Interviewer: The target is NifB, a nitrogenase iron sulfur center biosynthesis protein from Cyanophyceae, and the binder is a nanobody.

Target sequence: MTVTQSTSPSPKTLPEPTARVAVASQERGLVDTHFGHASQFHIYDVTRSHAEFIEVRDVAPYCHGPEDSPGDLSAILTTLQDCQAIMISRIGVEPEDRLREAGIEPVQVYDTIETALFHFYDRYRQPLT

Starting design: ELQLVESGGGLVQAGGSLTVSCAASGFTVEYSDTGWSRQAPGKERELVAAIYFRGSTYYADTVKGRFTISRDNAKNTLYLQMNSLKPEDTAMYYCAKKQMSFGEAKVYWGQGTQVTVSG

Co-folded model of the target and the binder:
């Protein structure tokens, strides 16, 4: 099936959906944490003009010990199953692929949380067509 | 893997009602942006109804007040209840799921279920 895409983003009277995004952050206000080392995610609900902090969710880091041995990705996927995206400063290929397969878009970025969230939302808001 | 399987289509007389269903696997309907589109022969596919992650809904003007989208999260199933059906509602009805992939929105479709409204 060939998909025809419009290059004119005319607003349709569609409702403004909310995206839930998990952010790996150690310092407030920044996306600054590698996926493998994150022990918590800051959860946000974002729309075009608003980002609302929801909660912090604790996880066992994917990487264990000084050798960064991979851990259990399944528990992290379950904890984040209601998120459309995860924002991290770095991520390995395997967890990146696994997140996408689970429907959680990995966004590798080092930026302020608000900037990253609104940039993601601009792409996310595309209509179901 | 990710699958969307529509069912419940059929032949119905104008003014009648019909519910179509979409059984989903490989993702959780409750946490997803999902919806129904339809395509009549020779026409472009159009979005009929959507239900978004936090439960807000959308309806095309041509179906407002007649169609209701809903989901059963325990069965991971999406529904479209169609009332006061008109011959113009005759189409293949497709279940859809939006997913972000590599920075772009992508839509997955099922095979569709045919709804034919006679009279």
């Amino acid at each position: 099936m060939t998909v025809t895409q419009s290059t004119s983003p005319s607003p349709k009277t569609l409702p403004e959906p909310t995206a839930r995004v998990a952010v790996a952050s150690q310092e407030r206000g920044l996306v600054d944490t590698h996926f493998g080392h994150a022990s918590q995610f800051h959860i946000y609900d974002v729309t075009r003009s608003h980002a609302e902090f929801i909660e912090v969710r604790d996880v066992a880091p994917y990487c264990h010990g000084p050798e960064d041995s991979p851990g259990d990705l399944s528990a992290i996927l379950t904890t984040l199953q209601d998120c459309q995206a995860i924002m991290i400063s770095r991520i390995g290929v395997e967890p990146e692929d696994r997140l996408r397969e689970a429907g959680i878009e990995p966004v590798q970025v080092y930026d302020t949380i608000e900037t990253a969230l609104f940039h993601f939302y601009d792409r996310y808001r595309q209509p179901l067509t | 893997e990710l699958q969307l399987v529509e069912s419940g289509g059929g032949l119905v007389q104008a003014g009648g009602s019909l519910t179509v269903s979409c059984a989903a696997s490989g993702f959780t309907v409750e946490y997803s942006d999902t919806g129904w589109s339809r395509q009549a022969p020779g026409k472009e596919r159009e979005l009929v109804a959507a239900i978004y992650f936090r439960g807000s809904t959308y309806y095309a003007d041509t179906v407002k007040g007649r169609f209701t989208i809903s989901r059963d999260n325990a069965k991971n199933t999406l529904y479209l209840q169609m009332n006061s059906l008109k011959p113009e509602d005759t189409a293949m009805y497709y279940c859809a799921k939006k997913q972000m992939s590599f920075g772009e929105a992508k839509v997955y479709w099922g095979q569709g279920t045919q709804v034919t409204v006679s009279g």

How does the nanobody sit?

Designer: Numbering each chain sequentially, its CDR3 sets M100 among the target's E105, F120, R123 and Y124. CDR1 meets target Q81, D82, Q84 and Y124, while CDR2 lies along target L14 to R20 and reaches D45. All structures and outcomes here are computed, not measured, with each effect judged by comparing predicted interfaces.

Interviewer: What happens with M100Y and V107T, both in CDR3?

Designer: The variant ranks far worse, and the start remains the working design. M100 fits among those four target residues and V107 rests on target L128, but the variant cannot be placed reliably. A bulky ring may crowd the first site, or a polar threonine may suit leucine poorly; the effects cannot be separated.

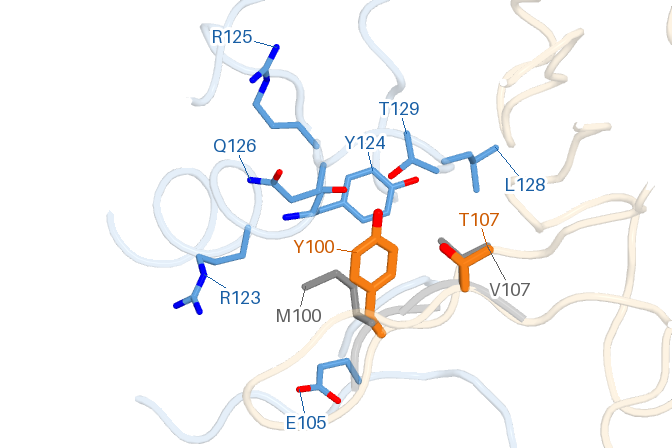
M100Y and V107T are laid onto the earlier pose near target E105, R123, Y124 and L128, with old side chains gray, new ones orange and target residues blue. These views use one predicted model apiece and draw its polar contacts as dashes; a bond that most other predictions lack is treated as absent in the text.

Interviewer: And Y31T in CDR1 with S56D in CDR2?

Designer: Predicted affinity rises, and both enter the working design. The pose shifts, and T31 gives up the tyrosine's contacts with target Q81, D82 and Q84. Where serine had no consistent partner, D56 meets target P17 and hydrogen bonds to the T18 backbone. Binder R54 also loses its salt bridge to target D45 and settles against R20. Neither substitution can take sole credit.

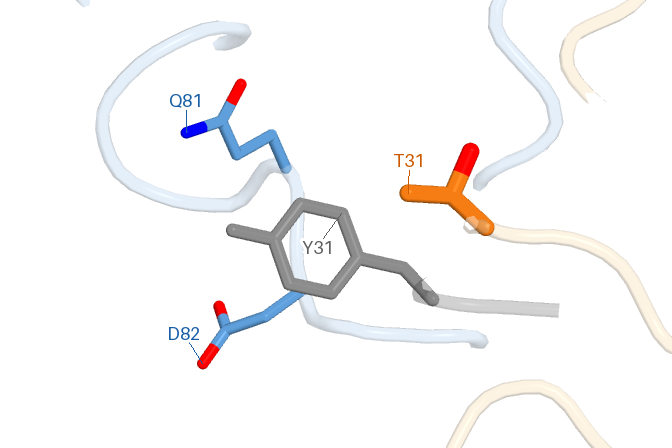
Y31T is shown beside target Q81 and D82.

Interviewer: What about R54G in CDR2?

Designer: It ranks better and is carried forward. The arginine lies against target R20, so glycine, which makes no lasting contact, probably relieves repulsion between positive charges. The binder shifts again, bringing its L2 onto target A102 and its T28 and T31 onto target D82, although D56 loses its hydrogen bond.

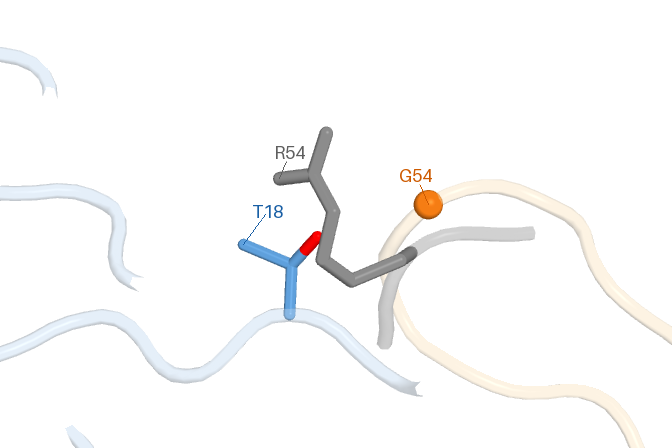
R54G is shown near target T18, with the old binder laid onto the new pose.

Interviewer: How do Y58V in CDR2 and G103A in CDR3 fare?

Designer: The calculation strongly disfavors them, so neither is kept. Binder Y58 has no regular target partner at this stage, while binder G103 hydrogen bonds through its backbone to target E105. The variant has no dependable pose. An added methyl might distort CDR3, but losing the tyrosine could matter too.

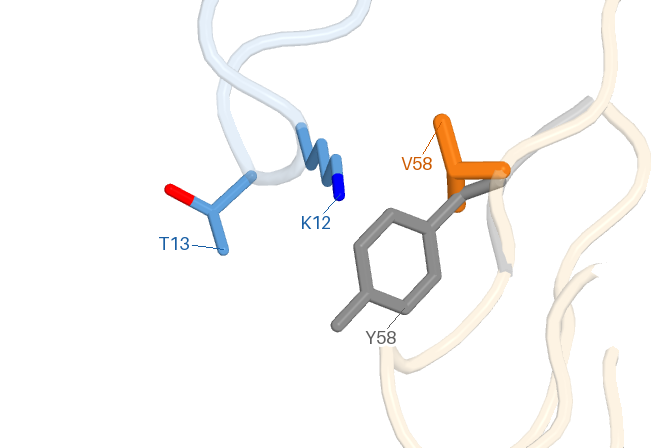
Y58V is laid onto the earlier pose near target K12 and T13.

Interviewer: What does V107Y do in CDR3?

Designer: Predicted affinity is essentially unchanged, and valine stays. Tyrosine keeps the contact with target L128 and adds a hydrogen bond to the T129 backbone. That bond may merely replace one with water.

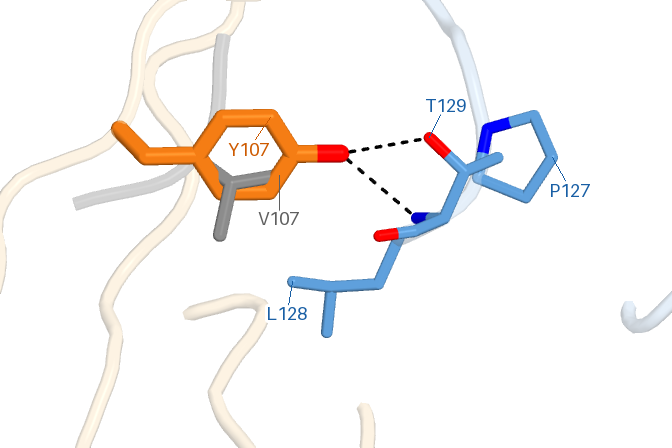
V107Y is shown with target P127, L128 and T129.

Interviewer: And D33V in CDR1?

Designer: The modelled interaction gets much weaker, so aspartate stays. In the working design it touches target P17, and with valine the binder's placement becomes uncertain. Aspartate hydrogen bonds to target Y124 in the starting design, which suggests this spot suits a polar group.

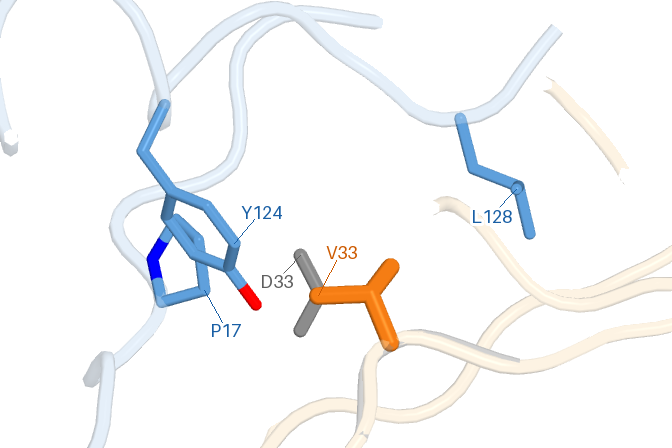
D33V is laid onto the earlier pose near target P17, Y124 and L128.

Interviewer: What comes of F102L in CDR3?

Designer: Predicted affinity falls sharply, and the substitution is dropped. F102 leans on target R100 while its backbone bonds to target E105; the leucine variant yields no trustworthy pose. A flat aromatic face can stack against arginine, which a branched leucine probably cannot imitate.

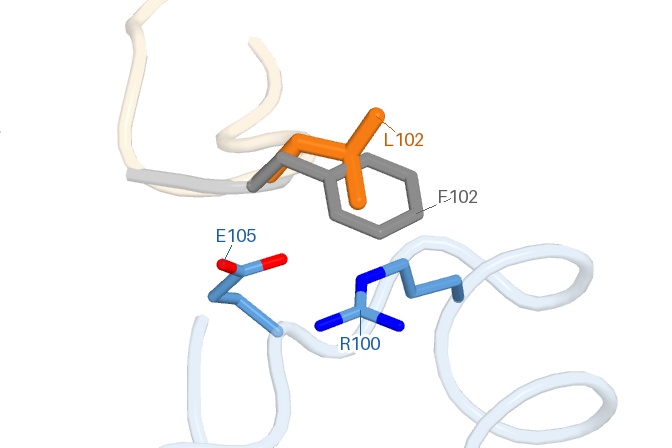
F102L is shown with target R100 and E105.

Interviewer: How about F27I in CDR1?

Designer: It ranks far worse and is set aside. Phenylalanine only grazes target Q81, and isoleucine has no stable contact. Yet binder L2 leaves target A102, and binder T28 and T31 lose contacts with D82. The ring may support the loop shape that positions those neighbors.

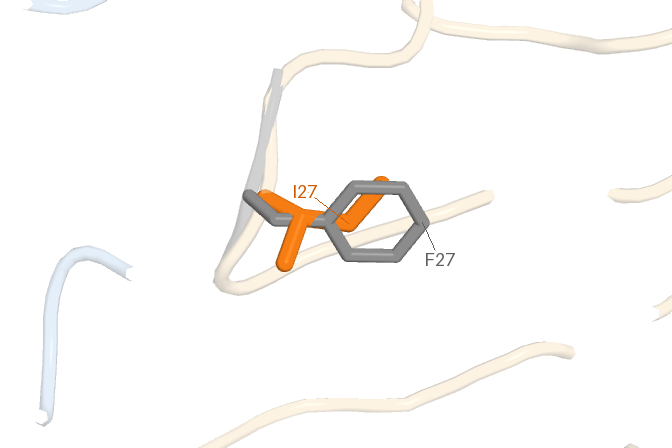
F27I is shown with the old binder laid onto the new pose and no target residue close enough to draw.

Interviewer: And T34Y in CDR1 with A105N in CDR3?

Designer: The pair is heavily disfavored by the calculation and is not kept. Position 34 only brushes target L128 either way, while N105 turns a marginal contact with target Q126 into a hydrogen bond. However, the pose moves, costing the same L2, T28 and T31 contacts. The new interactions apparently fail to compensate, and either substitution could be responsible.

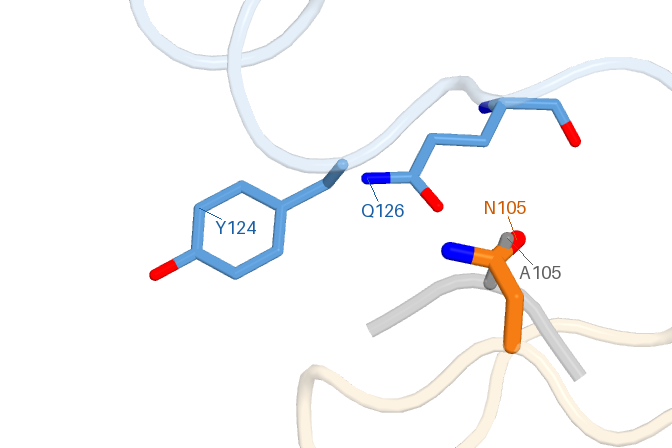
A105N is shown with target Y124 and Q126.

Interviewer: What about T28I in CDR1?

Designer: The modelled interaction gets stronger, making this the working design. Threonine touches target D82, whereas isoleucine covers both Q81 and D82. Its larger nonpolar surface plausibly fits against the carbon portions of those polar residues.

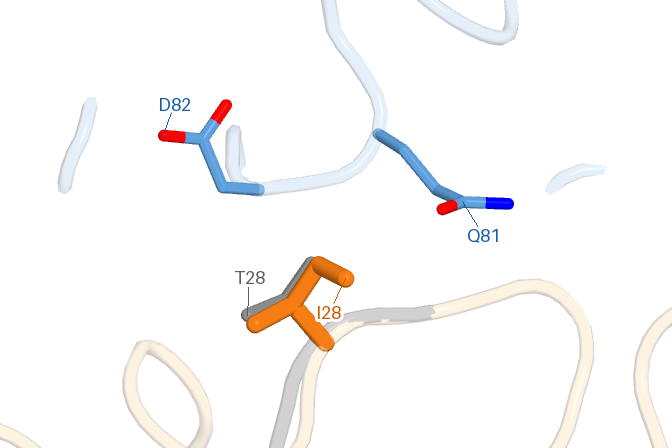
T28I is shown with target Q81 and D82.

Interviewer: What follows from F27V in CDR1 with K98P in CDR3?

Designer: A large fall in predicted affinity, so both are discarded. F27 skims target Q81, while K98 lies against target Y124 and hydrogen bonds to the backbones of Y124 and Q126. No convincing pose emerges for the variant. Proline cannot donate those bonds and constrains the loop, but losing the ring at 27 may contribute as well.

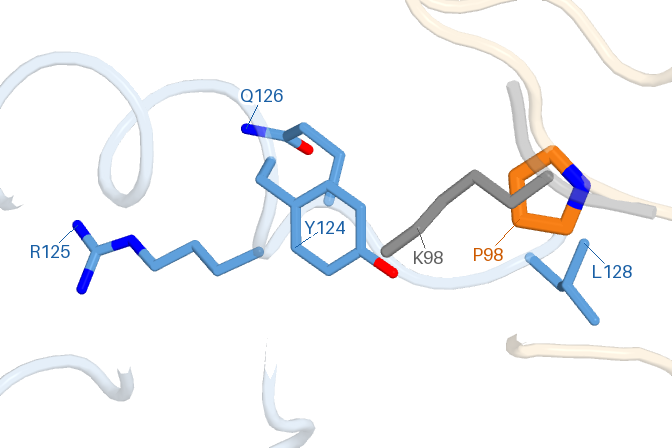
K98P is laid onto the earlier pose near target Y124, R125, Q126 and L128.

Interviewer: And K97S, at the base of CDR3?

Designer: It ranks far worse, so lysine remains. K97 lightly touches target Q84, G103 and L128, and serine retains only the L128 contact. Binder S32, Y52 and Q99 lose contacts with target Q84, P17 and G103, respectively. The long side chain may help organize the surrounding loops.

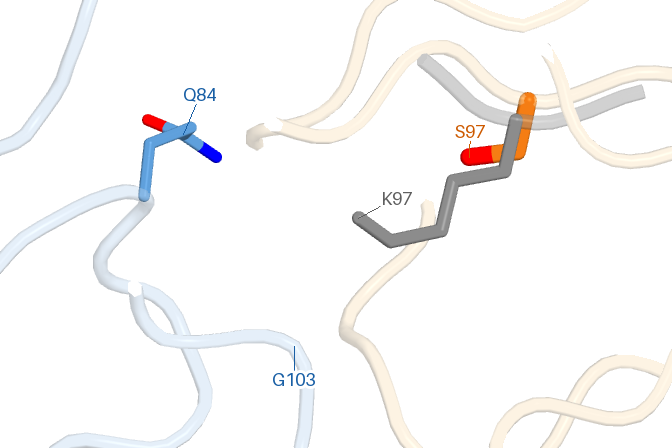
K97S is shown with target Q84 and G103.

Interviewer: What if T31Y restores the original CDR1 tyrosine?

Designer: Predicted affinity falls, and threonine is retained. Both residues touch target D82 and bond through their backbone to Q84. Tyrosine adds contact with target Q81 but lacks threonine's hydrogen bond to the D82 backbone, and binder I28, S32 and F53 also lose contacts. In this setting, the smaller residue seems to let the loop sit better.

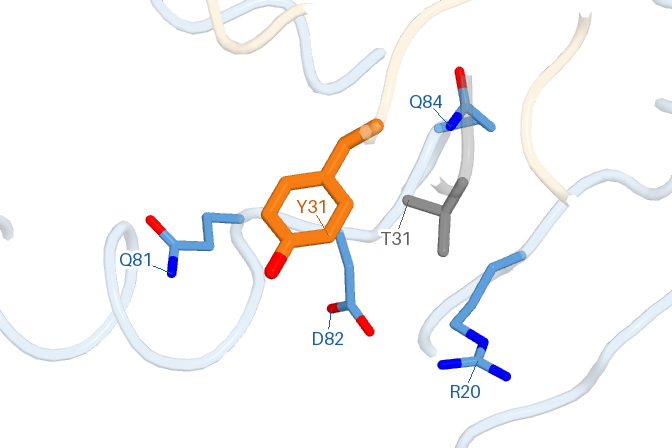
T31Y is shown with target R20, Q81, D82 and Q84.

Interviewer: How does F53Y in CDR2 do?

Designer: The modelled interaction becomes far weaker, and phenylalanine stays. Either ring lies against target T18, R20 and D45, and tyrosine adds hydrogen bonds to each. But although other contacts also form, binder D33 and K98 lose their hydrogen bonds to target Y124. The local gain may come at the expense of a more valuable attachment there.

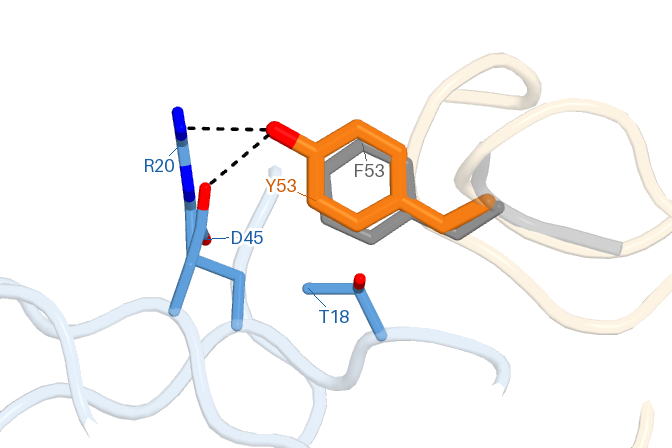
F53Y is shown with target T18, R20 and D45.

Interviewer: And Y52N next door?

Designer: The calculation strongly disfavors it, so it is not adopted. Y52 rests on target P17, and the asparagine variant has no well-defined placement. Aromatic rings pair well with proline, and a small amide probably offers too little surface.

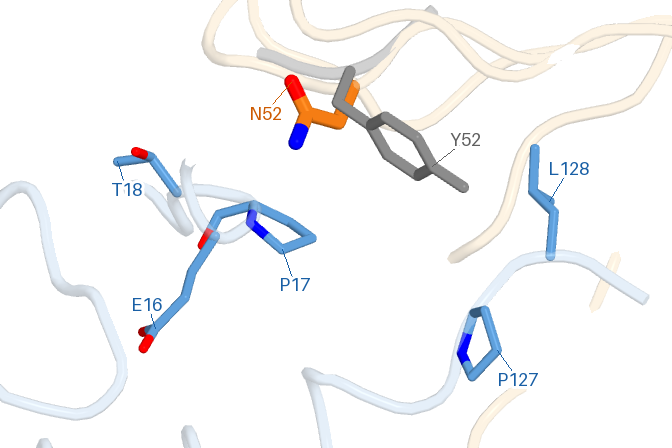
Y52N is laid onto the earlier pose near target E16, P17, T18 and L128.

Interviewer: What about G103Q in the binder's CDR3?

Designer: Predicted affinity falls steeply, and glycine is kept. Its backbone hydrogen bond to target E105 disappears, and glutamine finds no lasting partner. The pose shifts, with binder K98 losing its hold on target Y124. This turn may need glycine's small size or flexibility, which would also fit the variant containing G103A.

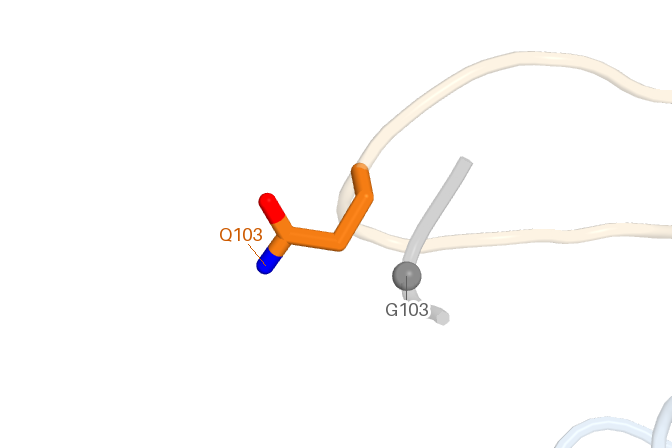
G103Q is shown with the old binder laid onto the new pose and no target residue close enough to draw.

Interviewer: How does D33V fare now that I28 is present?

Designer: Again it ranks far worse, leaving the working design unchanged. Here D33 hydrogen bonds to target Y124, and the valine variant cannot be positioned with confidence. Valine's side chain cannot accept that bond, and both results are consistent with a preference for polarity here.

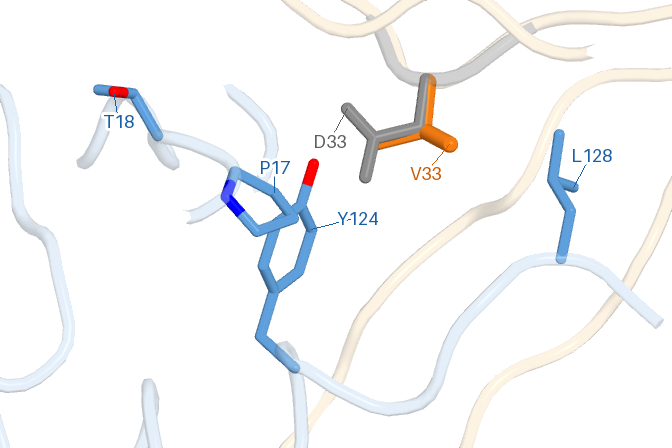
D33V is laid onto the earlier pose near target P17, T18, Y124 and L128.

Interviewer: Which design ranks best overall?

Designer: The one carrying T28I, Y31T, R54G and S56D. It ranks far better than the start, and its interface is predicted with confidence.

Final design: ELQLVESGGGLVQAGGSLTVSCAASGFIVETSDTGWSRQAPGKERELVAAIYFGGDTYYADTVKGRFTISRDNAKNTLYLQMNSLKPEDTAMYYCAKKQMSFGEAKVYWGQGTQVTVSG

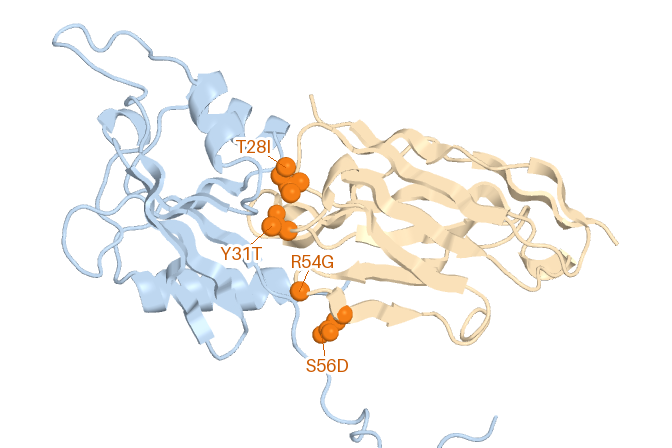
The whole final complex is shown with the target pale blue, the binder pale orange and side chains that differ from the start as orange spheres.

Interviewer: So what does this target want from a binder?

Designer: In CDR1, the predictions favor nonpolar I28 against target Q81 and D82, small polar T31 bonding to the D82 backbone, and D33 accepting a hydrogen bond from target Y124. In CDR2, they favor aromatic Y52 on target P17, phenylalanine at 53 against target T18, R20 and D45, and glycine over arginine at 54. D56 ends up against target P15, but its own contribution is never isolated.

In CDR3, the favored design has K98 donating hydrogen bonds to the target backbone at Y124 and Q126, aromatic F102 on target R100, and glycine at 103 bonding to target E105. M100 sits against the target's F120 to Y124 helix, though it is never changed alone, and either valine or tyrosine at 107 can cover target L128.

The predictions argue against a positive charge beside target R20, and against trimming binder F27 or K97 just because they hardly reach the target. They also disfavor adding hydrogen bonds at the cost of existing contacts around target D82 and Y124.